# Nanobody recognition of an Xre/MbcA/ParS-like antitoxin

The target was an antitoxin Xre/MbcA/ParS-like toxin-binding domain-containing protein from the unclassified Parcubacteria group, possibly a single domain of it.

Target sequence: MCEIEGGPPRSPEQVEFLTRITNCLSGTYNSKGILEWFFRAREELKGKSPADILFANSDWKPENPEPQLILQLAQSLCGPGDST

Starting nanobody, numbered sequentially along its chain: QVQLQESGGGLVQPGGSLRLSCAASGLTYDLYPTSWYRQAPGKERELVATTLSDGSFTQYADSVKGRFTISRDNAKNTVSLQMNSLKPEDTAVYYCNLLAVTGGRLLQYWGQGTQVTVSS

Backbone model:
């Protein structure tokens, strides 16, 4: 169903997690900045970008180490309490 | 409704070249990254190259830098991937991807993929 217009369906937990990240980014960046942020390679991710982790595949869970590092990077822009 | 269609895949000898194309229809966004991802047998899908629609940002995976070039034709709403000096490890299904941000939400669109096979 979603293969042409989008990737595999996201779980409710993944959608909530991505929303937390984008909310943090929206406090600092416009749409262009948010897009660039997701595609920039990160030393913390061993040279991968957030897009490599979150968008290339859909089998990750929010509690996995790499998604958590990505959330921490986003929260440096907005703080932990802003991402609810 | 955005639809993406890849073309240009095929079989090629090591050291050869291919040019992939991704045509977008139904675009209603002014600024968006278009990316190529690839998935080799038994491996996870990985990001290969990305370019923003305004041309201000372009990024490549380390494994393809210097060999692959992503480019955009705004008149045709087409993004291309020129792949030179191909190696057997470049064998994969290549997927076009478009990401848009609207109202702080992410919208992701994928093509159906095109097979690239590099073998002697």
């Amino acid at each position: 169903m979603c293969e042409i217009e989008g990737g595999p369906p996201r779980s409710p937990e993944q959608v909530e997690f991505l929303t937390r990240i984008t909310n943090c980014l929206s406090g600092t960046y416009n749409s262009k900045g948010i897009l660039e942020w997701f595609f920039r390679a990160r030393e913390e991710l061993k040279g991968k970008s957030p897009a490599d982790i979150l968008f290339a595949n859909s089998d990750w869970k929010p509690e996995n180490p790499e998604p958590q590092l990505i959330l921490q990077l986003a929260q440096s822009l907005c703080g932990p309490g802003d991402s609810t | 409704q955005v639809q993406l269609q890849e073309s240009g895949g095929g079989l090629v000898q090591p050291g050869g070249s291919l040019r992939l194309s991704c045509a977008a229809s139904g675009l209603t966004y002014d600024l968006y990254p278009t990316s190529w991802y690839r998935q080799a047998p038994g491996k996870e899908r990985e990001l290969v190259a990305t370019t923003l629609s305004d041309g201000s940002f372009t990024q490549y995976a380390d494994s393809v830098k210097g060999r692959f070039t992503i480019s955009r034709d705004n008149a045709k709403n087409t993004v291309s991937l020129q792949m030179n000096s191909l190696k057997p490890e470049d064998t994969a299904v290549y997927y076009c991807n478009l990401l848009a941000v609207t109202g702080g939400r992410l919208l992701q669109y994928w093509g159906q993929g095109t097979q690239v096979t590099v073998s002697s």

Nothing here was measured; all structures and binding effects are computational predictions.

## The target's helix from S31 to F39

Grafting L52R+V101S onto the starting design, the first incumbent, greatly loosened its predicted grip. In CDR2, L52 had lain against target K32, L35 and E36, whereas arginine kept only E36, and binder S56 lost its hydrogen bond to K32. In CDR3, S101 retained valine's contact with target L35 and added a backbone hydrogen bond to target S31. Both edits made a nonpolar side chain polar, but their separate costs could not be told apart.

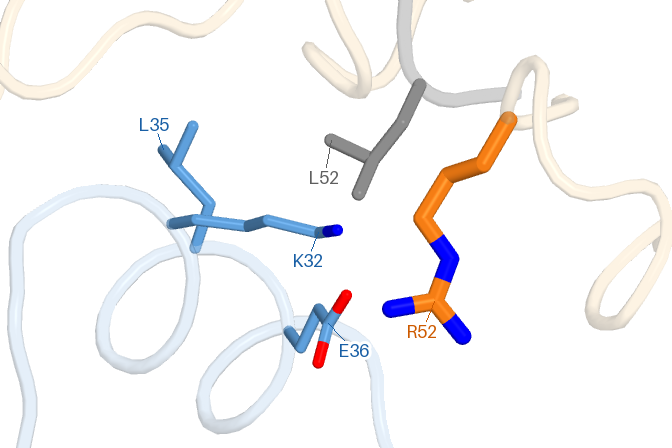
L52R beside target K32, L35 and E36, with the old side chain gray, the new one orange and target residues blue. Dashes in these pictures mark polar contacts in a single prediction; the discussion ignores those that don't recur across predictions.

P33I+T50R seemed, in the model, to diminish affinity. I33 in CDR1 met target L35 and F39 as proline had, while R50 in CDR2 stayed against F39 and added a salt bridge to target D52. However, framework R45 lost target A56 and N57, and framework L47 lost F39. The added bulk may have unseated the framework, and the pair was dropped.

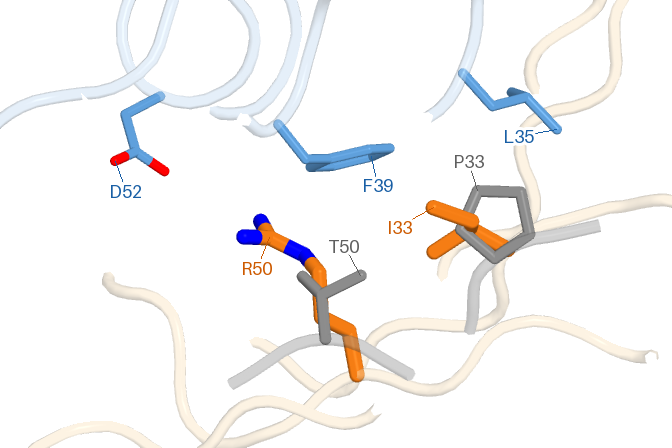
P33I+T50R with target L35, F39 and D52.

## CDR3 and the target's N-terminal segment

The predicted binding outlook for L107P was positive, and it entered the incumbent. Leucine at this CDR3 position had made no lasting contact, and proline only grazed target R10, but neighboring L106 gained a backbone hydrogen bond to R10. Proline restricts backbone rotation, so it plausibly helped by shaping the loop.

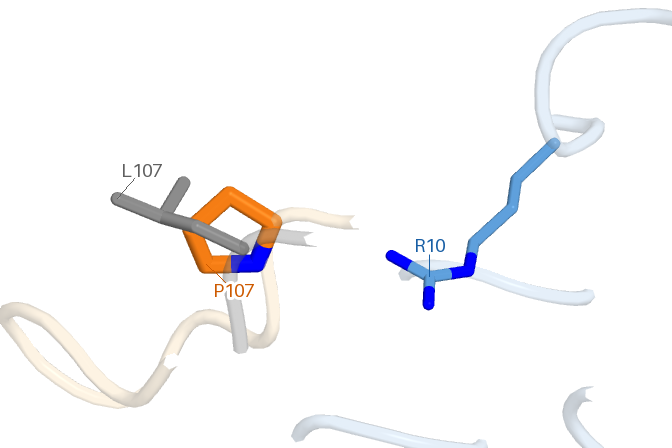
L107P near target R10.

The computed outcome for S35P+Q108M, relative to the incumbent, was a gain, and both edits were kept. In CDR1, proline settled against target F39, which serine had only brushed. In CDR3, M108 preserved glutamine's contact with target F55, reached I4, and formed backbone hydrogen bonds with the backbone of strand residues E3 and E5.

Binder W110 also paired with the E5 backbone, Y109 rested against E5, and R45 hydrogen-bonded to the backbone of target A56. The pattern suggested strand pairing backed by nonpolar packing, although neither edit was tested alone.

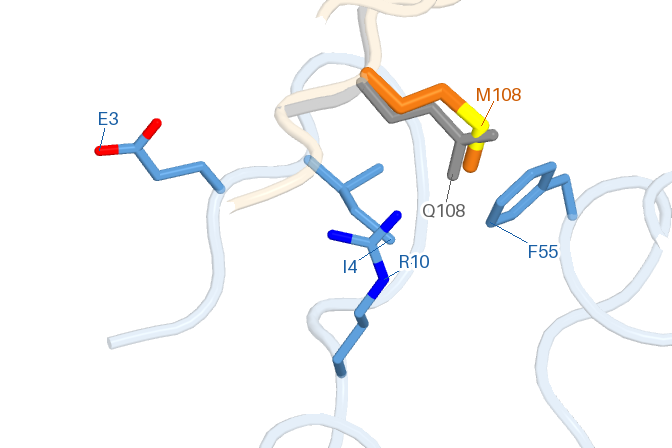
Q108M with target E3, I4, R10 and F55.

## CDR1 and the middle of CDR3

Adding V101F to the incumbent tightened its predicted grip, and the edit was carried forward. Valine had reached only target L35, whereas the phenyl ring spanned T22, S31, I34 and L35. This wider coverage apparently outweighed the loss of binder L52's contact with L35 and of G104's backbone hydrogen bond to T22.

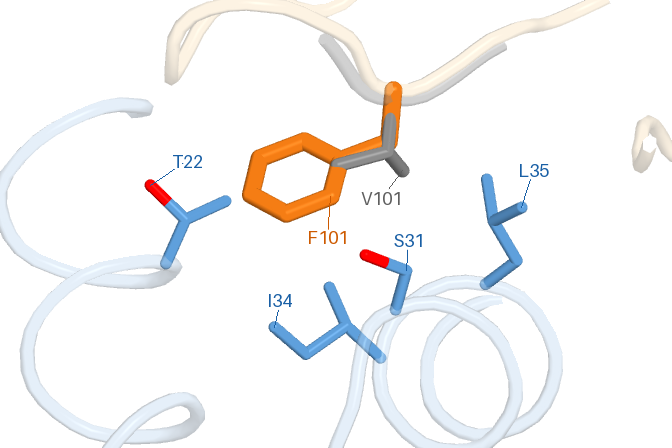
V101F with target T22, S31, I34 and L35.

L31I appeared to leave modelled affinity intact and was not adopted. Either isomer at this CDR1 position leaned on target K32, suggesting that the contact was indifferent to where the side chain branched.

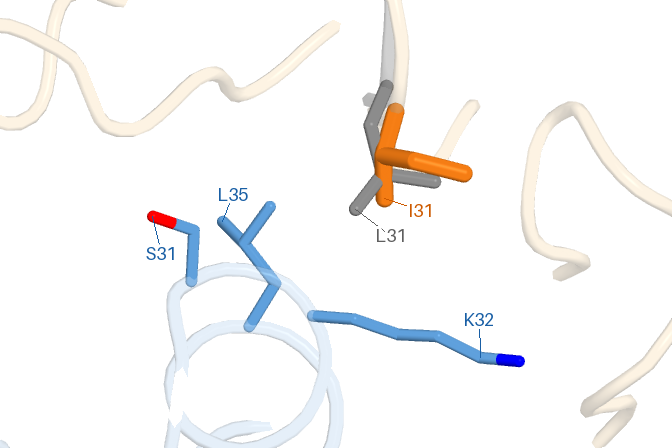
L31I near target S31, K32 and L35.

For P33A, the predicted outlook was neutral, so the incumbent stood. Alanine kept proline's contact with target F39 and gave up target L35, which binder L52 touched again. That compensation may explain why the smaller residue sufficed.

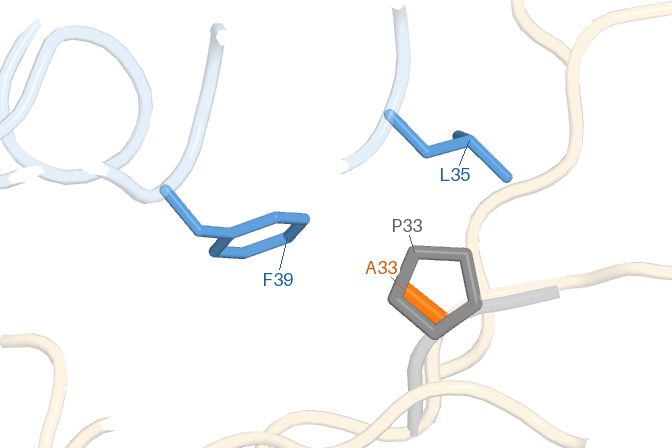
P33A with target L35 and F39.

Set against the incumbent, G103H was computed to be a wash and was left out. Neither glycine nor histidine at this CDR3 position engaged the target consistently, so the added ring evidently had little to contribute.

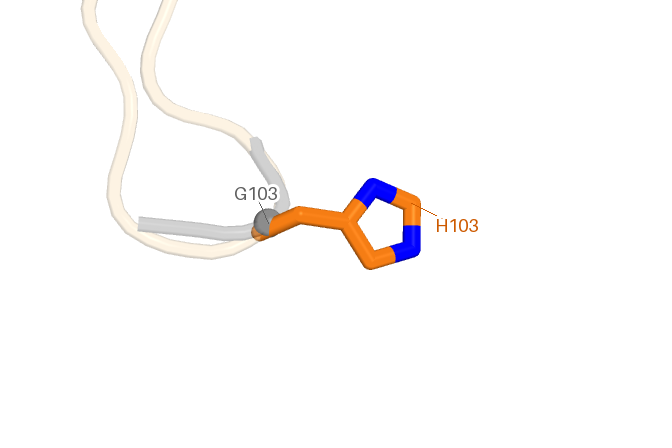
G103H, with no target residue close enough to be drawn.

## CDR3 around target R10, T22 and F55

Introducing P107N sharply loosened the incumbent's predicted grip. Proline had skimmed target E3 and R10, and asparagine skimmed only E3. The larger changes lay nearby: binder L106 exchanged its hydrogen bond to R10 for backbone pairing with E3 and lost target L18, while R45 lost its bond to target A56. Small gains at binder F101 and W110 did not compensate, supporting the idea that proline positioned its neighbor.

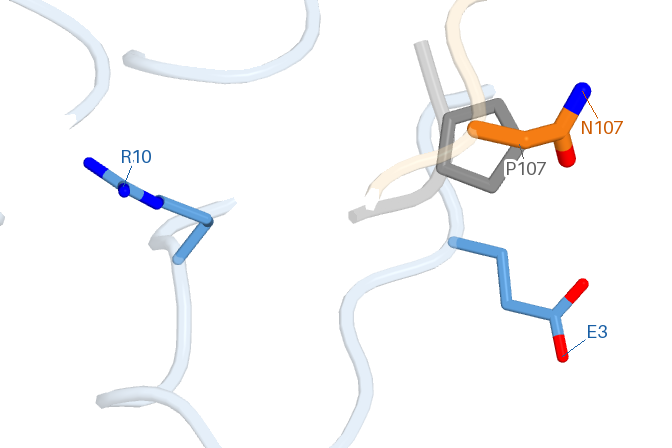
P107N near target E3 and R10.

L106M seemed to reduce predicted affinity. Leucine had nestled among target L18, T22, F38 and F55. Methionine kept the backbone bond to R10 and most of that packing but missed L18, while binder R45 lost its hydrogen bond to target A56 and W110 its contact there. Nonpolar character alone was apparently insufficient, and the branched leucine stayed.

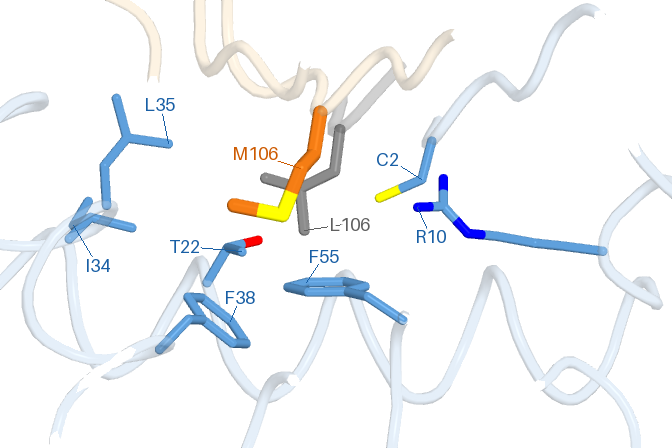
L106M with surrounding target residues, including R10, T22, F38 and F55.

The modelled outlook for F101L was neutral, and phenylalanine was retained. Leucine still covered target S31, I34 and L35. It lost T22, but binder G104 recovered its backbone hydrogen bond to that residue. The site therefore seemed to accept a sizeable nonpolar group whether or not it was aromatic.

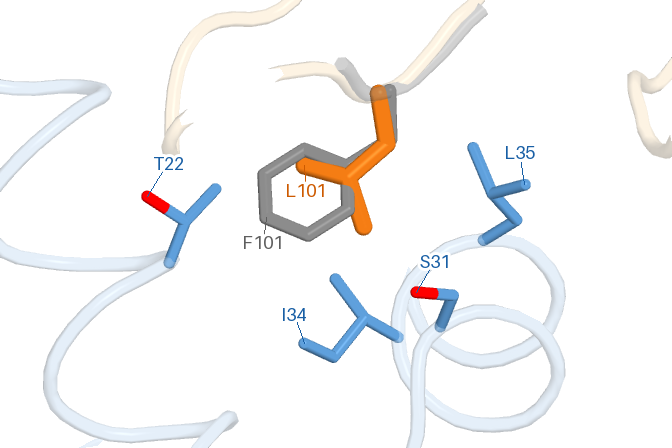
F101L with target T22, S31, I34 and L35.

Compared with the incumbent, L106Y came out as a large predicted loss. Tyrosine touched only target T22, abandoning L18, F38, F55 and the backbone bond to R10. Binder M108 also lost target I4, and the hydrogen bonds from R45 to A56 and from L47 to D52 disappeared. The rigid, hydroxyl-tipped ring probably could not fit where leucine had.

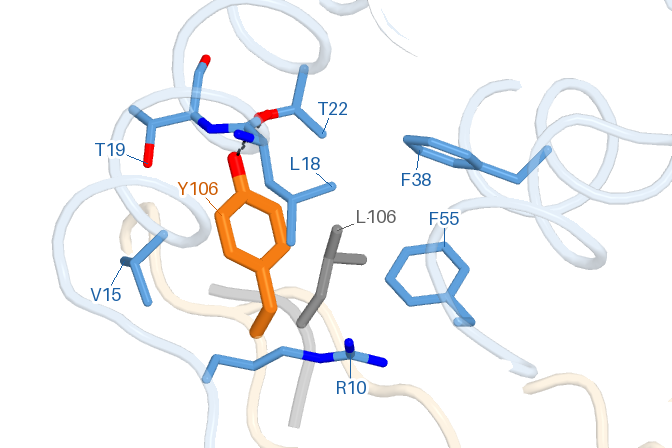
L106Y with surrounding target residues, including L18, T22, F38 and F55.

Placing F101N on the incumbent weakened its computed grip. Asparagine hydrogen-bonded to target S31 and still touched L35, but no longer lay against T22 or I34. Binder G104 regained its bond to T22, while R45 lost its bond to target A56 and W110 its contact there. Since leucine had been tolerated, the likely lesson was that a polar bond could not replace nonpolar coverage here.

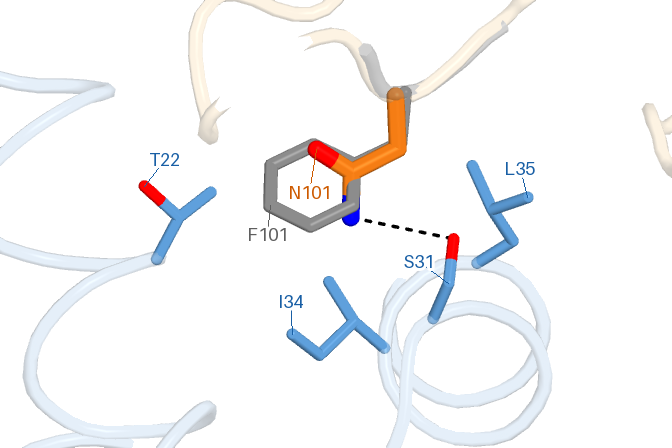
F101N with target T22, S31, I34 and L35.

G104L+L106E appeared to cut predicted affinity severely, and the binder shifted on the target. E106 left leucine's nonpolar site and merely grazed target R10. L104 came to rest on target T22 and F55, where glycine had only skirted T19 and T22, and binder R105 reached V15. Meanwhile, binder L99 lost target L35, M108 lost its pairing with E3, and R45 lost its bond to A56. A carboxylate is costly to bury, which may explain the shift, though the loss of glycine could also have contributed.

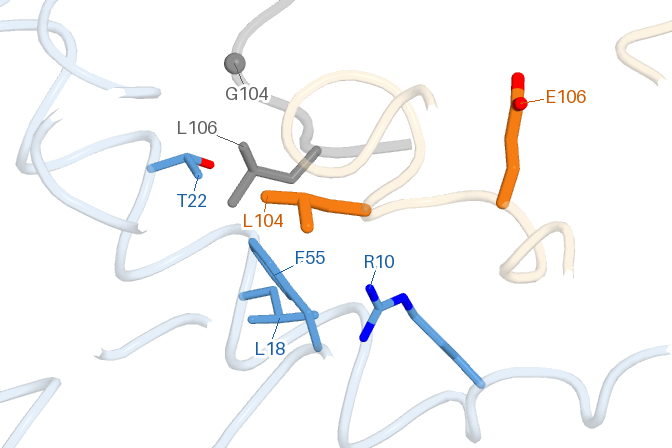
G104L+L106E with target R10, L18, T22 and F55, the old binder laid onto the new pose.

## CDR2 at target K32 and E36

The predicted outlook for L52R+S56T was negative. Arginine kept leucine's contacts with target K32 and E36 and formed a salt bridge to E36, but also brought its positive charge close to K32. T56 lacked serine's hydrogen bond to K32, and binder D54 lost its salt bridge and L31 its contact with the same lysine. Disruption around K32 plausibly outweighed the new ion pair, though neither edit could be singled out.

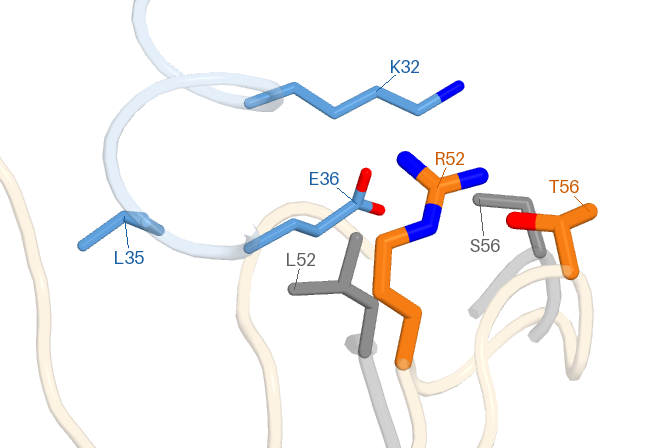
L52R+S56T with target K32, L35 and E36.

## CDR3 beside target E3

With the incumbent as reference, the computed outcome for F101L+P107I was a loss. L101 again covered target S31, I34 and L35 without reaching T22. Unlike proline, I107 paired with the backbone of target E3 and touched E5. Binder L106 moved its contacts toward C2 and E3, losing R10 and L18, and R45 lost its bond to A56. Because F101L alone had been neutral, P107I was the likelier cause, despite its added backbone bonding.

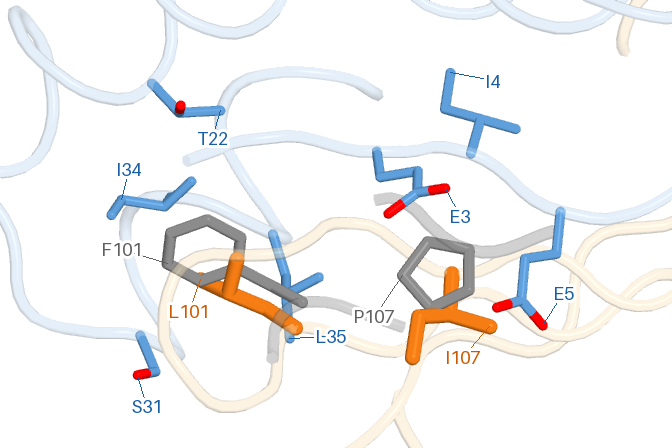
F101L+P107I with target E3, I4, E5, T22, S31, I34 and L35.

Grafting P107Y onto the incumbent loosened its predicted grip. Tyrosine made only glancing contact with target E3 and none with R10, and the hydrogen bonds from binder L106 to R10 and from R45 to A56 were lost. Every alternative to proline tried here lacked the L106 bond to R10, which pointed to backbone shape as the position's main contribution.

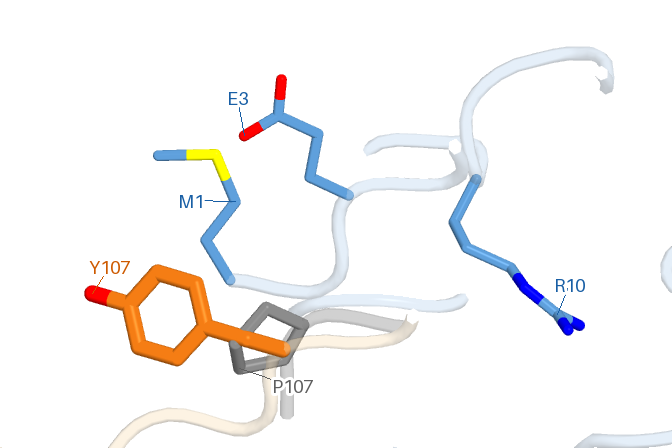
P107Y near target M1, E3 and R10.

## What the target wants from a binder

The best design carried S35P+V101F+L107P+Q108M. It was predicted to bind far better than the starting design, and its modelled interface was confident.

Final sequence: QVQLQESGGGLVQPGGSLRLSCAASGLTYDLYPTPWYRQAPGKERELVATTLSDGSFTQYADSVKGRFTISRDNAKNTVSLQMNSLKPEDTAVYYCNLLAFTGGRLPMYWGQGTQVTVSS

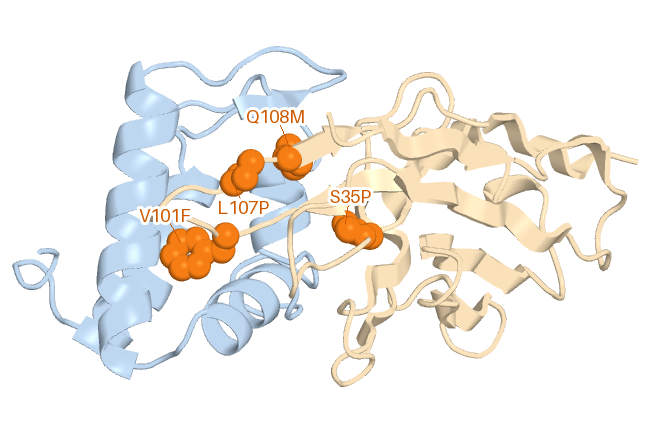
The final complex, with the target pale blue, the binder pale orange and side chains that differ from the start as orange spheres.

The predictions favored a well-fitted, largely nonpolar CDR3. Binder position 106 did best with leucine, set among target L18, T22, F38 and F55, and position 107 with proline. Position 101 called for a sizeable nonpolar side chain, phenylalanine or leucine, over target S31, I34 and L35. P35 and M108 were favored as a pair, with proline against target F39 and methionine against I4 and F55, alongside backbone pairing of M108 and W110 with the target's strand.

Around these, the favored design kept binder L99 against target L35, F39 and F55, L52 against K32 and E36, and D54 and S56 as polar partners for K32. It also kept the bond from framework R45 to target A56, whose loss accompanied many of the unfavorable steps. Binder positions 31, 33 and 103 tolerated the substitutions tried alone, without predicted benefit.

The predictions argued against replacing P107, putting asparagine at 101, or changing L106, even to methionine. Arginine at 50 or 52 and glutamate at 106 also appeared only in poorer designs, though always with a second edit. On this surface, a new salt bridge or hydrogen bond was not predicted to pay when it came at the expense of existing packing and polar contacts.